User: The target is D-ribose pyranase from Mycoplasmatota.

Target sequence: MFKNAKHLLNSKLNSLIAQLGHFDEITISDAGLPIPKDPSIKVIDLSLIEGIPSFQDVVNAIVENLAIEEMIFASEIKEFNPKNYNQFEKTDIKIRFVNHEEFKQRTHHSKAIIRTGEQTPYANVILICGVNF

Starting binder sequence: QSERARLLRRYFEDEANRRRFLDEYYELIDEARERGLSPEQIDELLEQKREGAVEEAREFFGLN

This is the structural model for those sequences.
């Protein structure tokens, strides 16, 4: 049974989560990440104003409502944005790093890009969907 | 349903199986997009790929 979505109010996010299967990927991005132009990739732009919603708030909302088996970050986040990375060090979710150029190329495998208002650099993650138990 | 999920978890804990499946998964995405398939058509192909994973896992463990 999927986790109860009572804390996730956004209808586009709820619709997306209902359509995700094992191994599907989604990207949660800061405000500056280049968005692939491929029309088959859904873009859900949540940004309201600078910094809002934050990367941390959006990632937390998603992982509370979706089984995730792997997170991929750009390796630059560790040096240049430890605040936005350090919250994940205690997770049991597998974490993988690629350089930022490779990260940008990998977002082309995402079903959807969820854009936040986050203004700090490298605050981006690719989530690989797992199986609910 | 939980038996299927446990089987797939066991199968994909083997990194070679997971990497091979993901490489094939990505190839399907790339090929489908190159062919100009709609998002719905891509979803159908990927669902079929995921459905085949159960048979792959059963064969790997000798359960057929």
């Amino acid at each position: 049974m999927f986790k109860n979505a009572k804390h996730l109010l956004n209808s586009k996010l709820n619709s997306l989560i209902a359509q995700l299967g094992h191994f599907d990927e989604i990207t949660i991005s800061d405000a500056g990440l280049p968005i692939p132009k491929d029309p088959s990739i859904k873009v859900i732009d949540l940004s309201l104003i600078e910094g809002i919603p934050s990367f941390q708030d959006v990632v937390n909302a998603i992982v509370e409502n979706l089984a995730i088996e792997e997170m991929i970050f750009a390796s630059e986040i560790k040096e240049f944005n430890p605040k936005n990375y350090n919250q994940f060090e205690k997770t049991d979710i597998k974490i993988r790093f690629v350089n930022h150029e490779e990260f940008k190329q990998r977002t082309h495998h995402s079903k959807a890009i969820i854009r936040t208002g986050e203004q700090t650099p490298y605050a981006n993650v690719i989530l690989i969907c797992g199986v609910n138990f | 349903q939980s038996e299927r999920a446990r089987l797939l978890r066991r199968y994909f804990e083997d990194e070679a199986n997971r990497r091979r499946f993901l490489d094939e998964y990505y190839e399907l995405i790339d090929e489908a997009r190159e062919r100009g398939l709609s998002p719905e058509q891509i979803d159908e192909l990927l669902e079929q790929k995921r459905e085949g994973a159960v048979e792959e896992a059963r064969e790997f463990f000798g359960l057929n």

Model: All structures and binding outcomes here are computed by a model, not measured.

User: The first design changes the binder's tyrosine 26 to asparagine and isoleucine 29 to asparagine, both in helix 2. Tyr26 hydrogen-bonds to the target's Glu25 and Arg106 and rests against Glu25 and His109, while Ile29 grazes His109. What happens?

Model: It is predicted to bind worse than the start, which remains the running best. No reliable bound structure emerges, so any explanation is inferred from the old contacts. Asparagine is polar, but probably too short to reach Tyr26's partners.

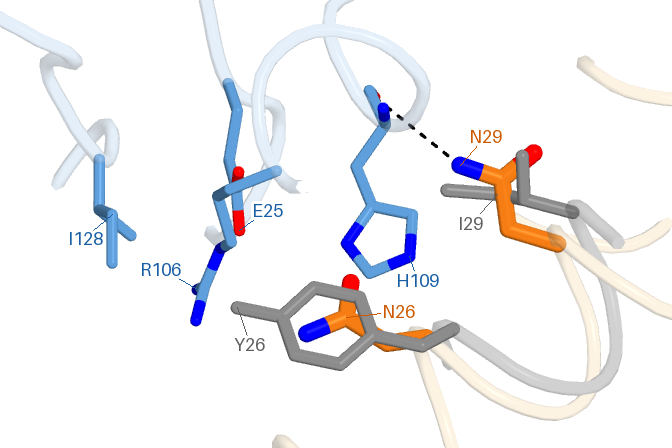
Tyrosine 26 and isoleucine 29 to asparagine near the target's Glu25, Arg106 and His109, with old side chains gray, new ones orange and target residues blue. Throughout, dashed lines are the polar contacts of just the one model drawn; the text counts only contacts that most of the models share.

User: What about phenylalanine 21 to isoleucine with proline 39 to phenylalanine? Phe21 lies against the target's Phe23, and Pro39, in helix 3, against its Ser40.

Model: Predicted binding is greatly reduced, and the binder's placement is uncertain. Isoleucine gives up an aromatic contact, while a large ring at 39 may crowd the target's loop.

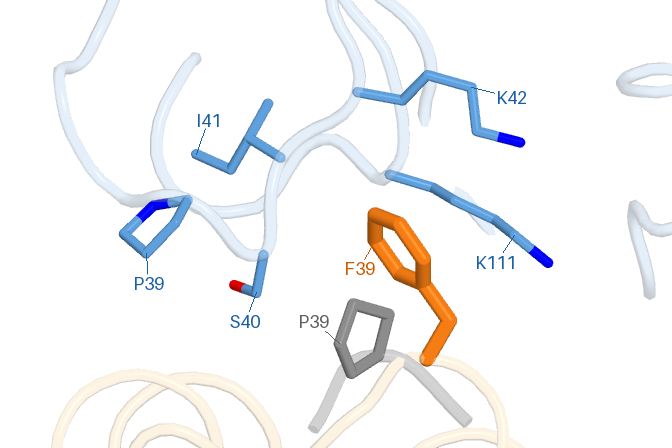
Proline 39 to phenylalanine, overlaid on the earlier pose by the target's Ser40 and Ile41.

User: Next are leucine 22 to isoleucine and arginine 33 to alanine. Leu22 touches the target's Phe23. Arg33 lies against the target's Asp38 and Ile41, forms a salt bridge with Asp38, and hydrogen-bonds to Ser40 and the backbone of His108 and Ser110.

Model: This design is predicted to bind far more weakly, with no dependable pose. Alanine cannot make any of Arg33's polar bonds, which is the likelier cause, though isoleucine's different shape could contribute.

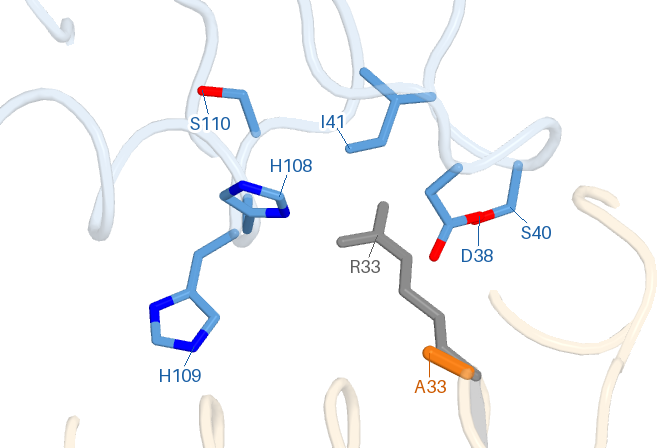
Arginine 33 to alanine, overlaid on the earlier pose by the target's Asp38, Ser40 and His108.

User: And phenylalanine 12 to asparagine with arginine 18 to glutamate? Phe12, in helix 1, contacts the target's His22 and Phe23. Arg18 forms salt bridges with the target's Glu69 and Glu70, close to its positive Lys94.

Model: The pair is computed to be strongly unfavorable, and the model cannot settle on a complex. Glutamate would likely repel the two acids that arginine attracts, and asparagine offers Phe23 little nonpolar surface.

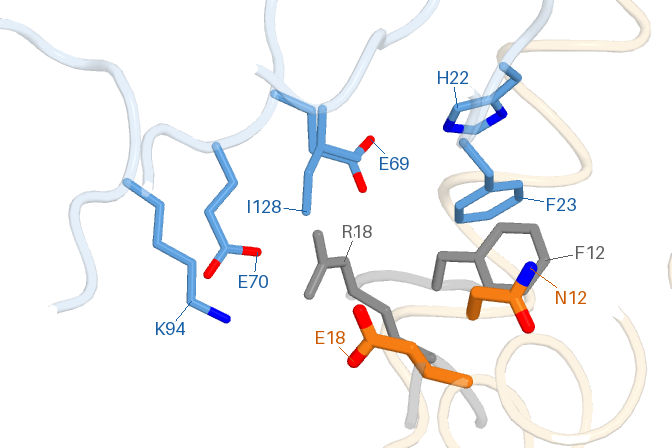
Phenylalanine 12 to asparagine and arginine 18 to glutamate near the target's Phe23, Glu69 and Glu70.

User: Suppose we change tyrosine 26 to threonine and arginine 33 to serine. These are the residues reaching the target's Glu25 and Arg106, and its Asp38 and Ser40, respectively.

Model: The design is predicted to bind much worse, without a clear docking position. Both replacements have a hydroxyl, but probably hold it too near the helix to bond with those partners.

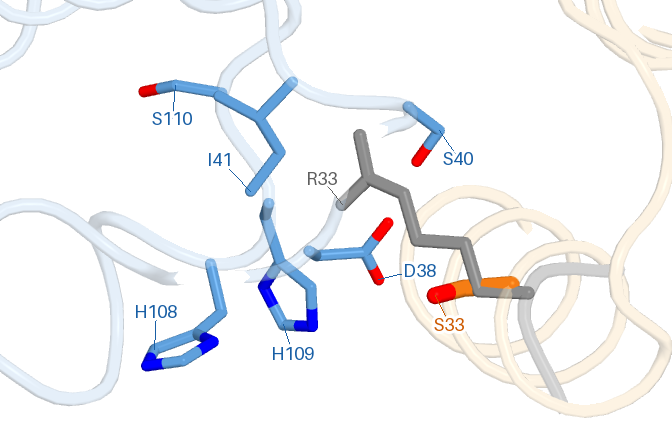
Arginine 33 to serine, overlaid on the earlier pose by the target's Asp38 and Ser40.

User: How about isoleucine 29 to valine and aspartate 30 to glycine? Ile29 only brushes the target's His109, while Asp30 hydrogen-bonds to it.

Model: Predicted binding drops sharply, and no trustworthy structure results. Glycine removes the hydrogen-bonding side chain, and both new residues favor helices less, so helix 2 may also loosen.

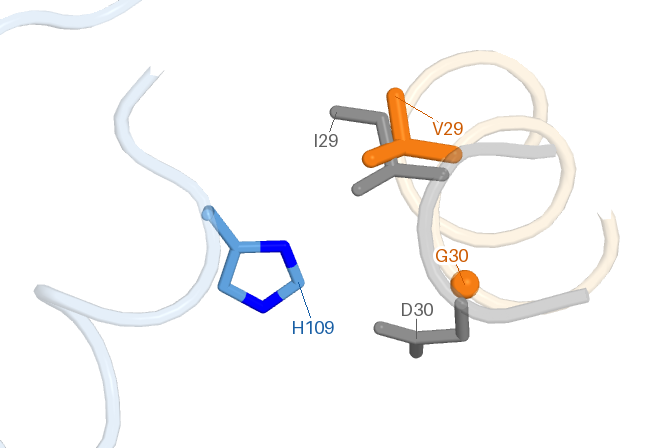
Isoleucine 29 to valine and aspartate 30 to glycine beside the target's His109.

User: In helix 3, take aspartate 43 to alanine and arginine 50 to valine. Asp43 pairs with the target's Lys111. Arg50 rests on the target's Gly21 and His22 and forms a salt bridge with its Asp24.

Model: These mutations are computed to be highly unfavorable, leaving the binding mode unresolved. Together they remove both of this helix's salt bridges to the target, plausibly its main hold.

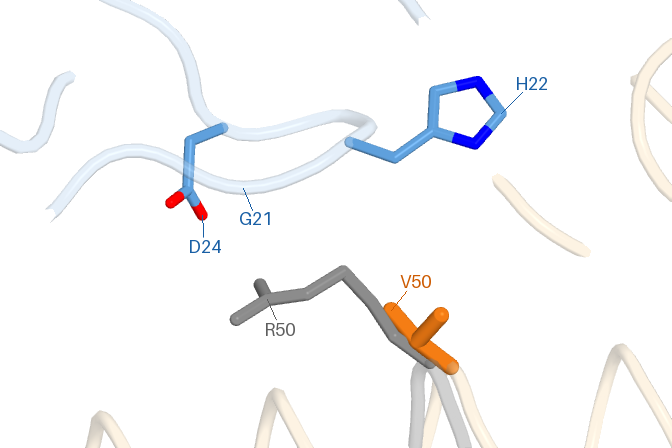
Arginine 50 to valine, overlaid on the earlier pose by the target's Gly21, His22 and Asp24.

User: What of phenylalanine 12 to tryptophan and tyrosine 26 to phenylalanine? Phe12 sits on the target's His22 and Phe23, and Tyr26 bonds to its Glu25 and Arg106.

Model: Although both stay aromatic, the design is predicted to bind much more weakly and has no convincing pose. Phenylalanine lacks tyrosine's hydrogen-bonding hydroxyl, and tryptophan may be too bulky at 12. Either could be responsible.

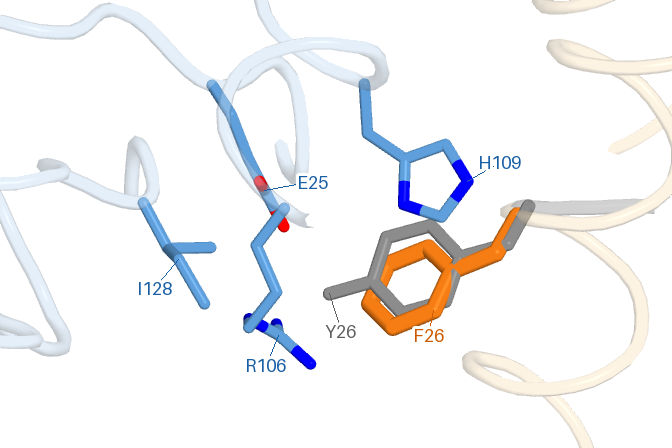
Tyrosine 26 to phenylalanine, overlaid on the earlier pose by the target's Glu25, Arg106 and His109.

User: In helix 1, consider alanine 5 to leucine and phenylalanine 12 to arginine. Ala5 touches the target's terminal Phe133, and Phe12 its His22 and Phe23.

Model: Predicted binding is much reduced, with the complex poorly defined. Every replacement of Phe12 so far accompanies a loss, suggesting that its ring fits well, though Leu5's share is unknown.

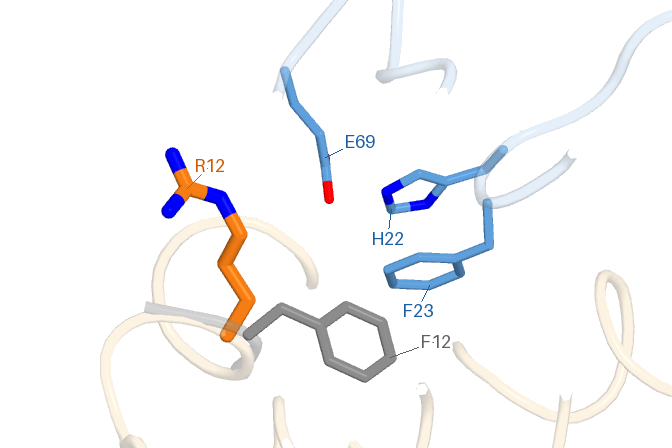
Phenylalanine 12 to arginine, overlaid on the earlier pose by the target's His22 and Phe23.

User: Then arginine 6 to alanine with arginine 50 to serine? Arg6 just skims the target's Phe133, while Arg50 meets its Gly21, His22 and Asp24.

Model: The design is predicted to bind far worse, and its position is doubtful. Arg6 has little contact to lose, so suspicion falls on the short, neutral Ser50, which cannot form a salt bridge with Asp24.

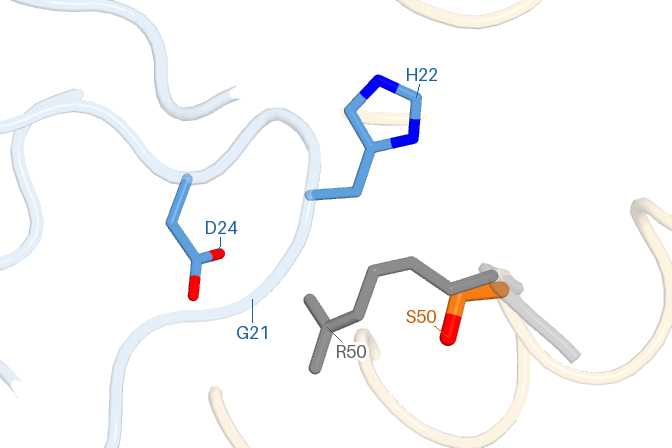
Arginine 50 to serine, overlaid on the earlier pose by the target's His22 and Asp24.

User: What about tyrosine 25 to phenylalanine and arginine 50 to isoleucine? Tyr25, in helix 2, leans on the target's Phe23 and hydrogen-bonds to its Asp24, the acid that Arg50 also engages.

Model: The combination is computed to be very unfavorable, giving no credible bound arrangement. Asp24 would face nonpolar groups in place of both partners, and covering an unpaired charge is usually costly.

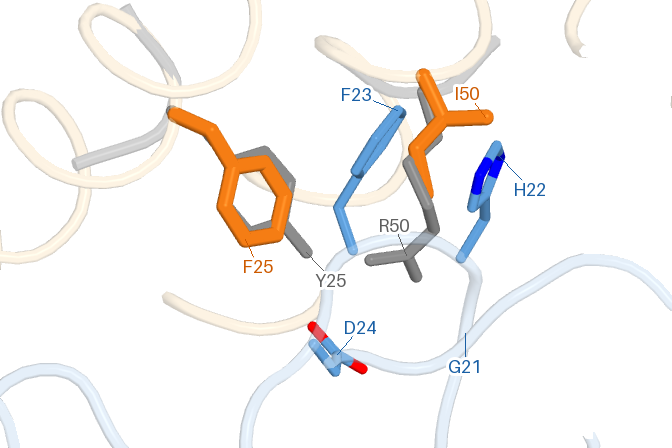
Tyrosine 25 to phenylalanine and arginine 50 to isoleucine, overlaid on the earlier pose by the target's Phe23 and Asp24.

User: Now tyrosine 25 to phenylalanine comes with arginine 33 to leucine. Tyr25 contacts the target's Phe23 and Asp24, and Arg33 its Asp38, Ser40 and Ile41, among others.

Model: Predicted binding again falls steeply, with no firm placement. Leucine might still touch Ile41, but neither new side chain can hydrogen-bond, so two separate polar patches probably go unsatisfied.

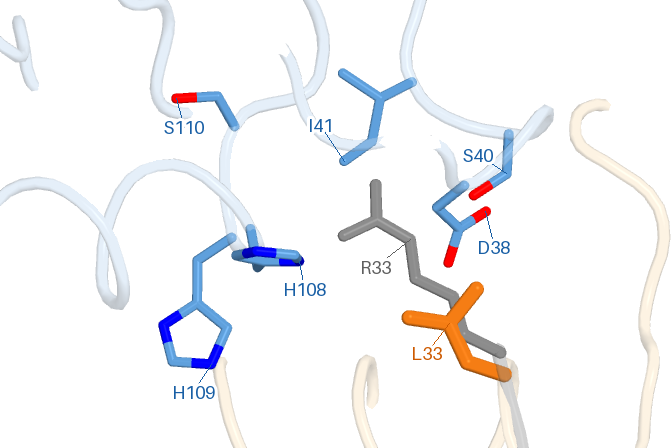
Arginine 33 to leucine, overlaid on the earlier pose by the target's Asp38, Ser40 and Ile41.

User: And phenylalanine 12 to asparagine with arginine 33 to isoleucine? Phe12 covers the target's His22 and Phe23, while Arg33 bonds to its Asp38, Ser40, His108 and Ser110.

Model: This one is predicted to bind far more weakly, and the model finds no reliable fit. It puts a polar group at a nonpolar contact and a nonpolar group among polar partners, so both sites are likely mismatched.

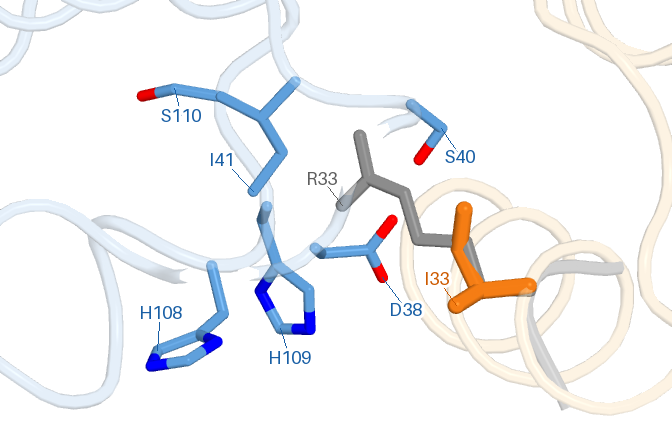
Arginine 33 to isoleucine, overlaid on the earlier pose by the target's Asp38, Ser40 and His108.

User: How about alanine 5 to glutamine and arginine 19 to glutamate? Ala5 touches the target's Phe133, and Arg19, in helix 2, has no consistent target contact.

Model: The design is predicted to bind much more tightly and becomes the running best, carrying both mutations forward. Gln5 lies against the target's Val131, and Glu19 has no consistent contact either. The binder's Arg9 loses its contact with Phe133, and its Arg18 now sits near the target's positive Arg96. These contacts do not explain the gain. One possibility is that a negative charge at 19 better suits the nearby basic residues.

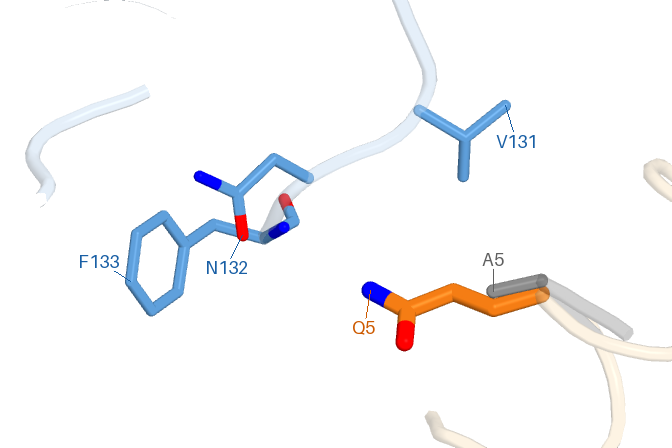
Alanine 5 to glutamine beside the target's Val131, Asn132 and Phe133.

User: From there, take aspartate 30 to histidine and arginine 33 to asparagine. Asp30 hydrogen-bonds to the target's His109. Arg33 now touches the target's Ile41 and bonds to its Ser40 and the backbone of His108 and Ser110.

Model: Against the new running best, predicted binding is greatly reduced, and the pose is uncertain. Asparagine probably cannot span arginine's partners, and histidine may not suit His109 as aspartate does.

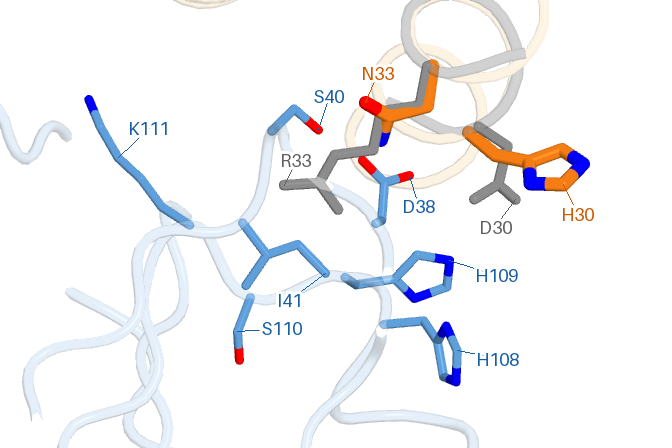
Aspartate 30 to histidine and arginine 33 to asparagine, overlaid on the earlier pose by the target's Ser40, His108 and His109.

User: What about leucine 22 to valine and arginine 33 to tyrosine? Leu22 rests on the target's Phe23, and Arg33 reaches its Ser40, Ile41, His108 and Ser110.

Model: The design is predicted to bind much worse, with no well-defined complex. Valine may fall short of Phe23. Tyrosine is long, but its rigid ring and single hydroxyl seem unlikely to reproduce arginine's several hydrogen bonds.

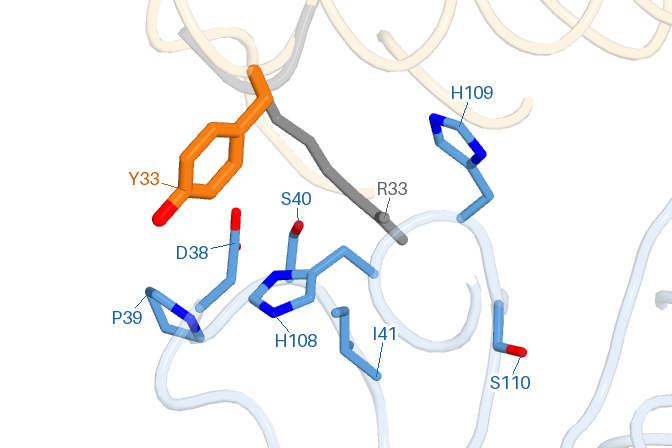
Arginine 33 to tyrosine, overlaid on the earlier pose by the target's Ser40, Ile41 and His108.

User: Next are glutamine 1 to methionine and tyrosine 25 to arginine. Gln1, at the binder's tip, has no lasting target contact. Tyr25 leans on the target's Phe23 and hydrogen-bonds to its Asp24.

Model: Predicted binding is greatly improved, and the running best now takes on both mutations. Met1 makes no lasting contact. Arg25 still lies against Phe23, adds a hydrogen bond to its backbone, and forms a salt bridge with Asp24. That makes it the likelier source of the gain, although it is not tested alone.

Elsewhere, the binder's Ile29 settles against the target's His109, and Arg50 bonds to the backbone of His22. Less helpfully, Phe12 loses contact with His22, Arg33 loses its bond to Ser110, and Glu19 approaches the target's like-charged Glu70.

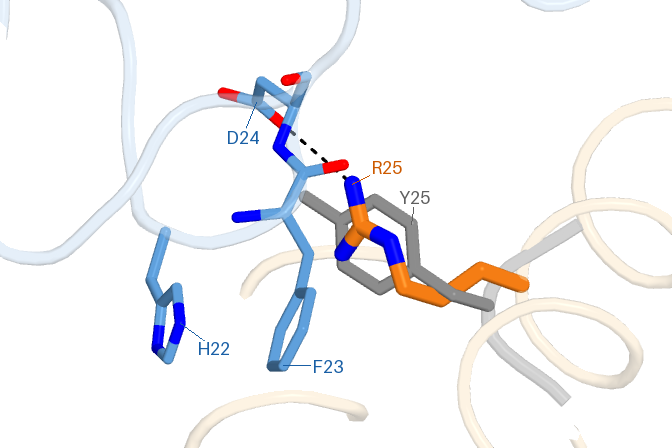
Tyrosine 25 to arginine beside the target's His22, Phe23 and Asp24.

User: And arginine 18 to asparagine with arginine 25 to glutamine? Arg18 pairs with the target's Glu69 and Glu70, near its Lys94 and Arg96. Arg25 engages its Phe23 and Asp24.

Model: The change is computed to be strongly unfavorable, and no dependable structure emerges. Both amides can hydrogen-bond but carry no charge, so losing the salt bridges to these acids probably outweighs any relief from repulsion near Lys94 and Arg96.

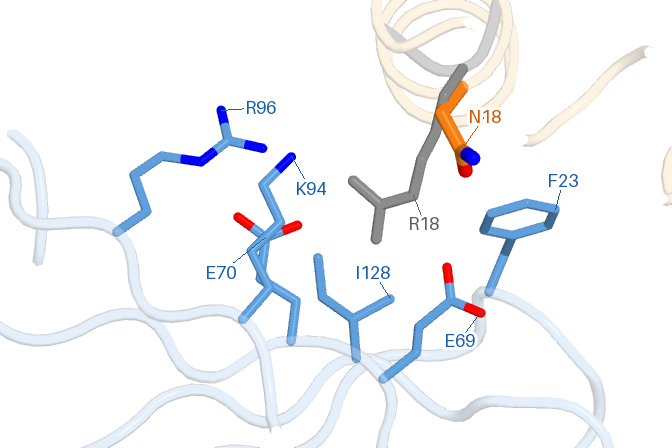
Arginine 18 to asparagine, overlaid on the earlier pose by the target's Glu69, Glu70, Lys94 and Arg96.

User: Which design is best overall, and what does this target want?

Model: The best carries glutamine 1 to methionine, alanine 5 to glutamine, arginine 19 to glutamate and tyrosine 25 to arginine. It is predicted to bind far better than the start, with a confidently modelled interface.

Final binder sequence: MSERQRLLRRYFEDEANRERFLDERYELIDEARERGLSPEQIDELLEQKREGAVEEAREFFGLN

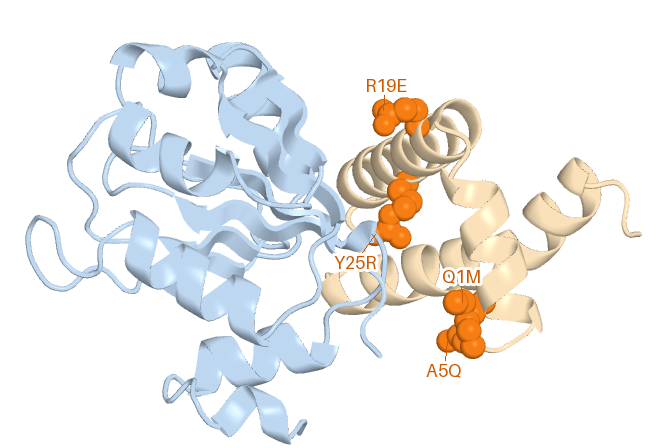
The final complex, with the target pale blue, the binder pale orange and side chains that differ from the start as orange spheres.

The predictions favor a nonpolar cluster surrounded by well-matched charges, carried mostly by helix 2. The binder's Phe12, Phe21 and Leu22 gather on the target's Phe23. Long, positive side chains suit the target's acids: Arg25 and Arg50 at Asp24, Arg18 at Glu69 and Glu70, and Arg33 at Asp38, where it also bonds to Ser40 and the His108 backbone.

In the final model, the binder's acidic Glu15, Glu19 and Asp43 pair with the target's Lys94, Arg96 and Lys111, respectively. The binder's Tyr26 offers a ring and a hydroxyl to the target's Glu25 and Arg106, and joins Ile29 and Asp30 around its His109. At the edges, the binder's Gln5 touches the target's Phe133, and the compact Pro39 meets its Ser40.

The predictions argue against shortening or neutralizing those arginines, reshaping the cluster on Phe23, or removing hydrogen-bonding groups at binder positions 25, 26 and 30. Because every mutation comes in a pair, each preference is an inference, best supported at positions 12, 26, 33 and 50, where several different replacements all accompany weaker predicted binding.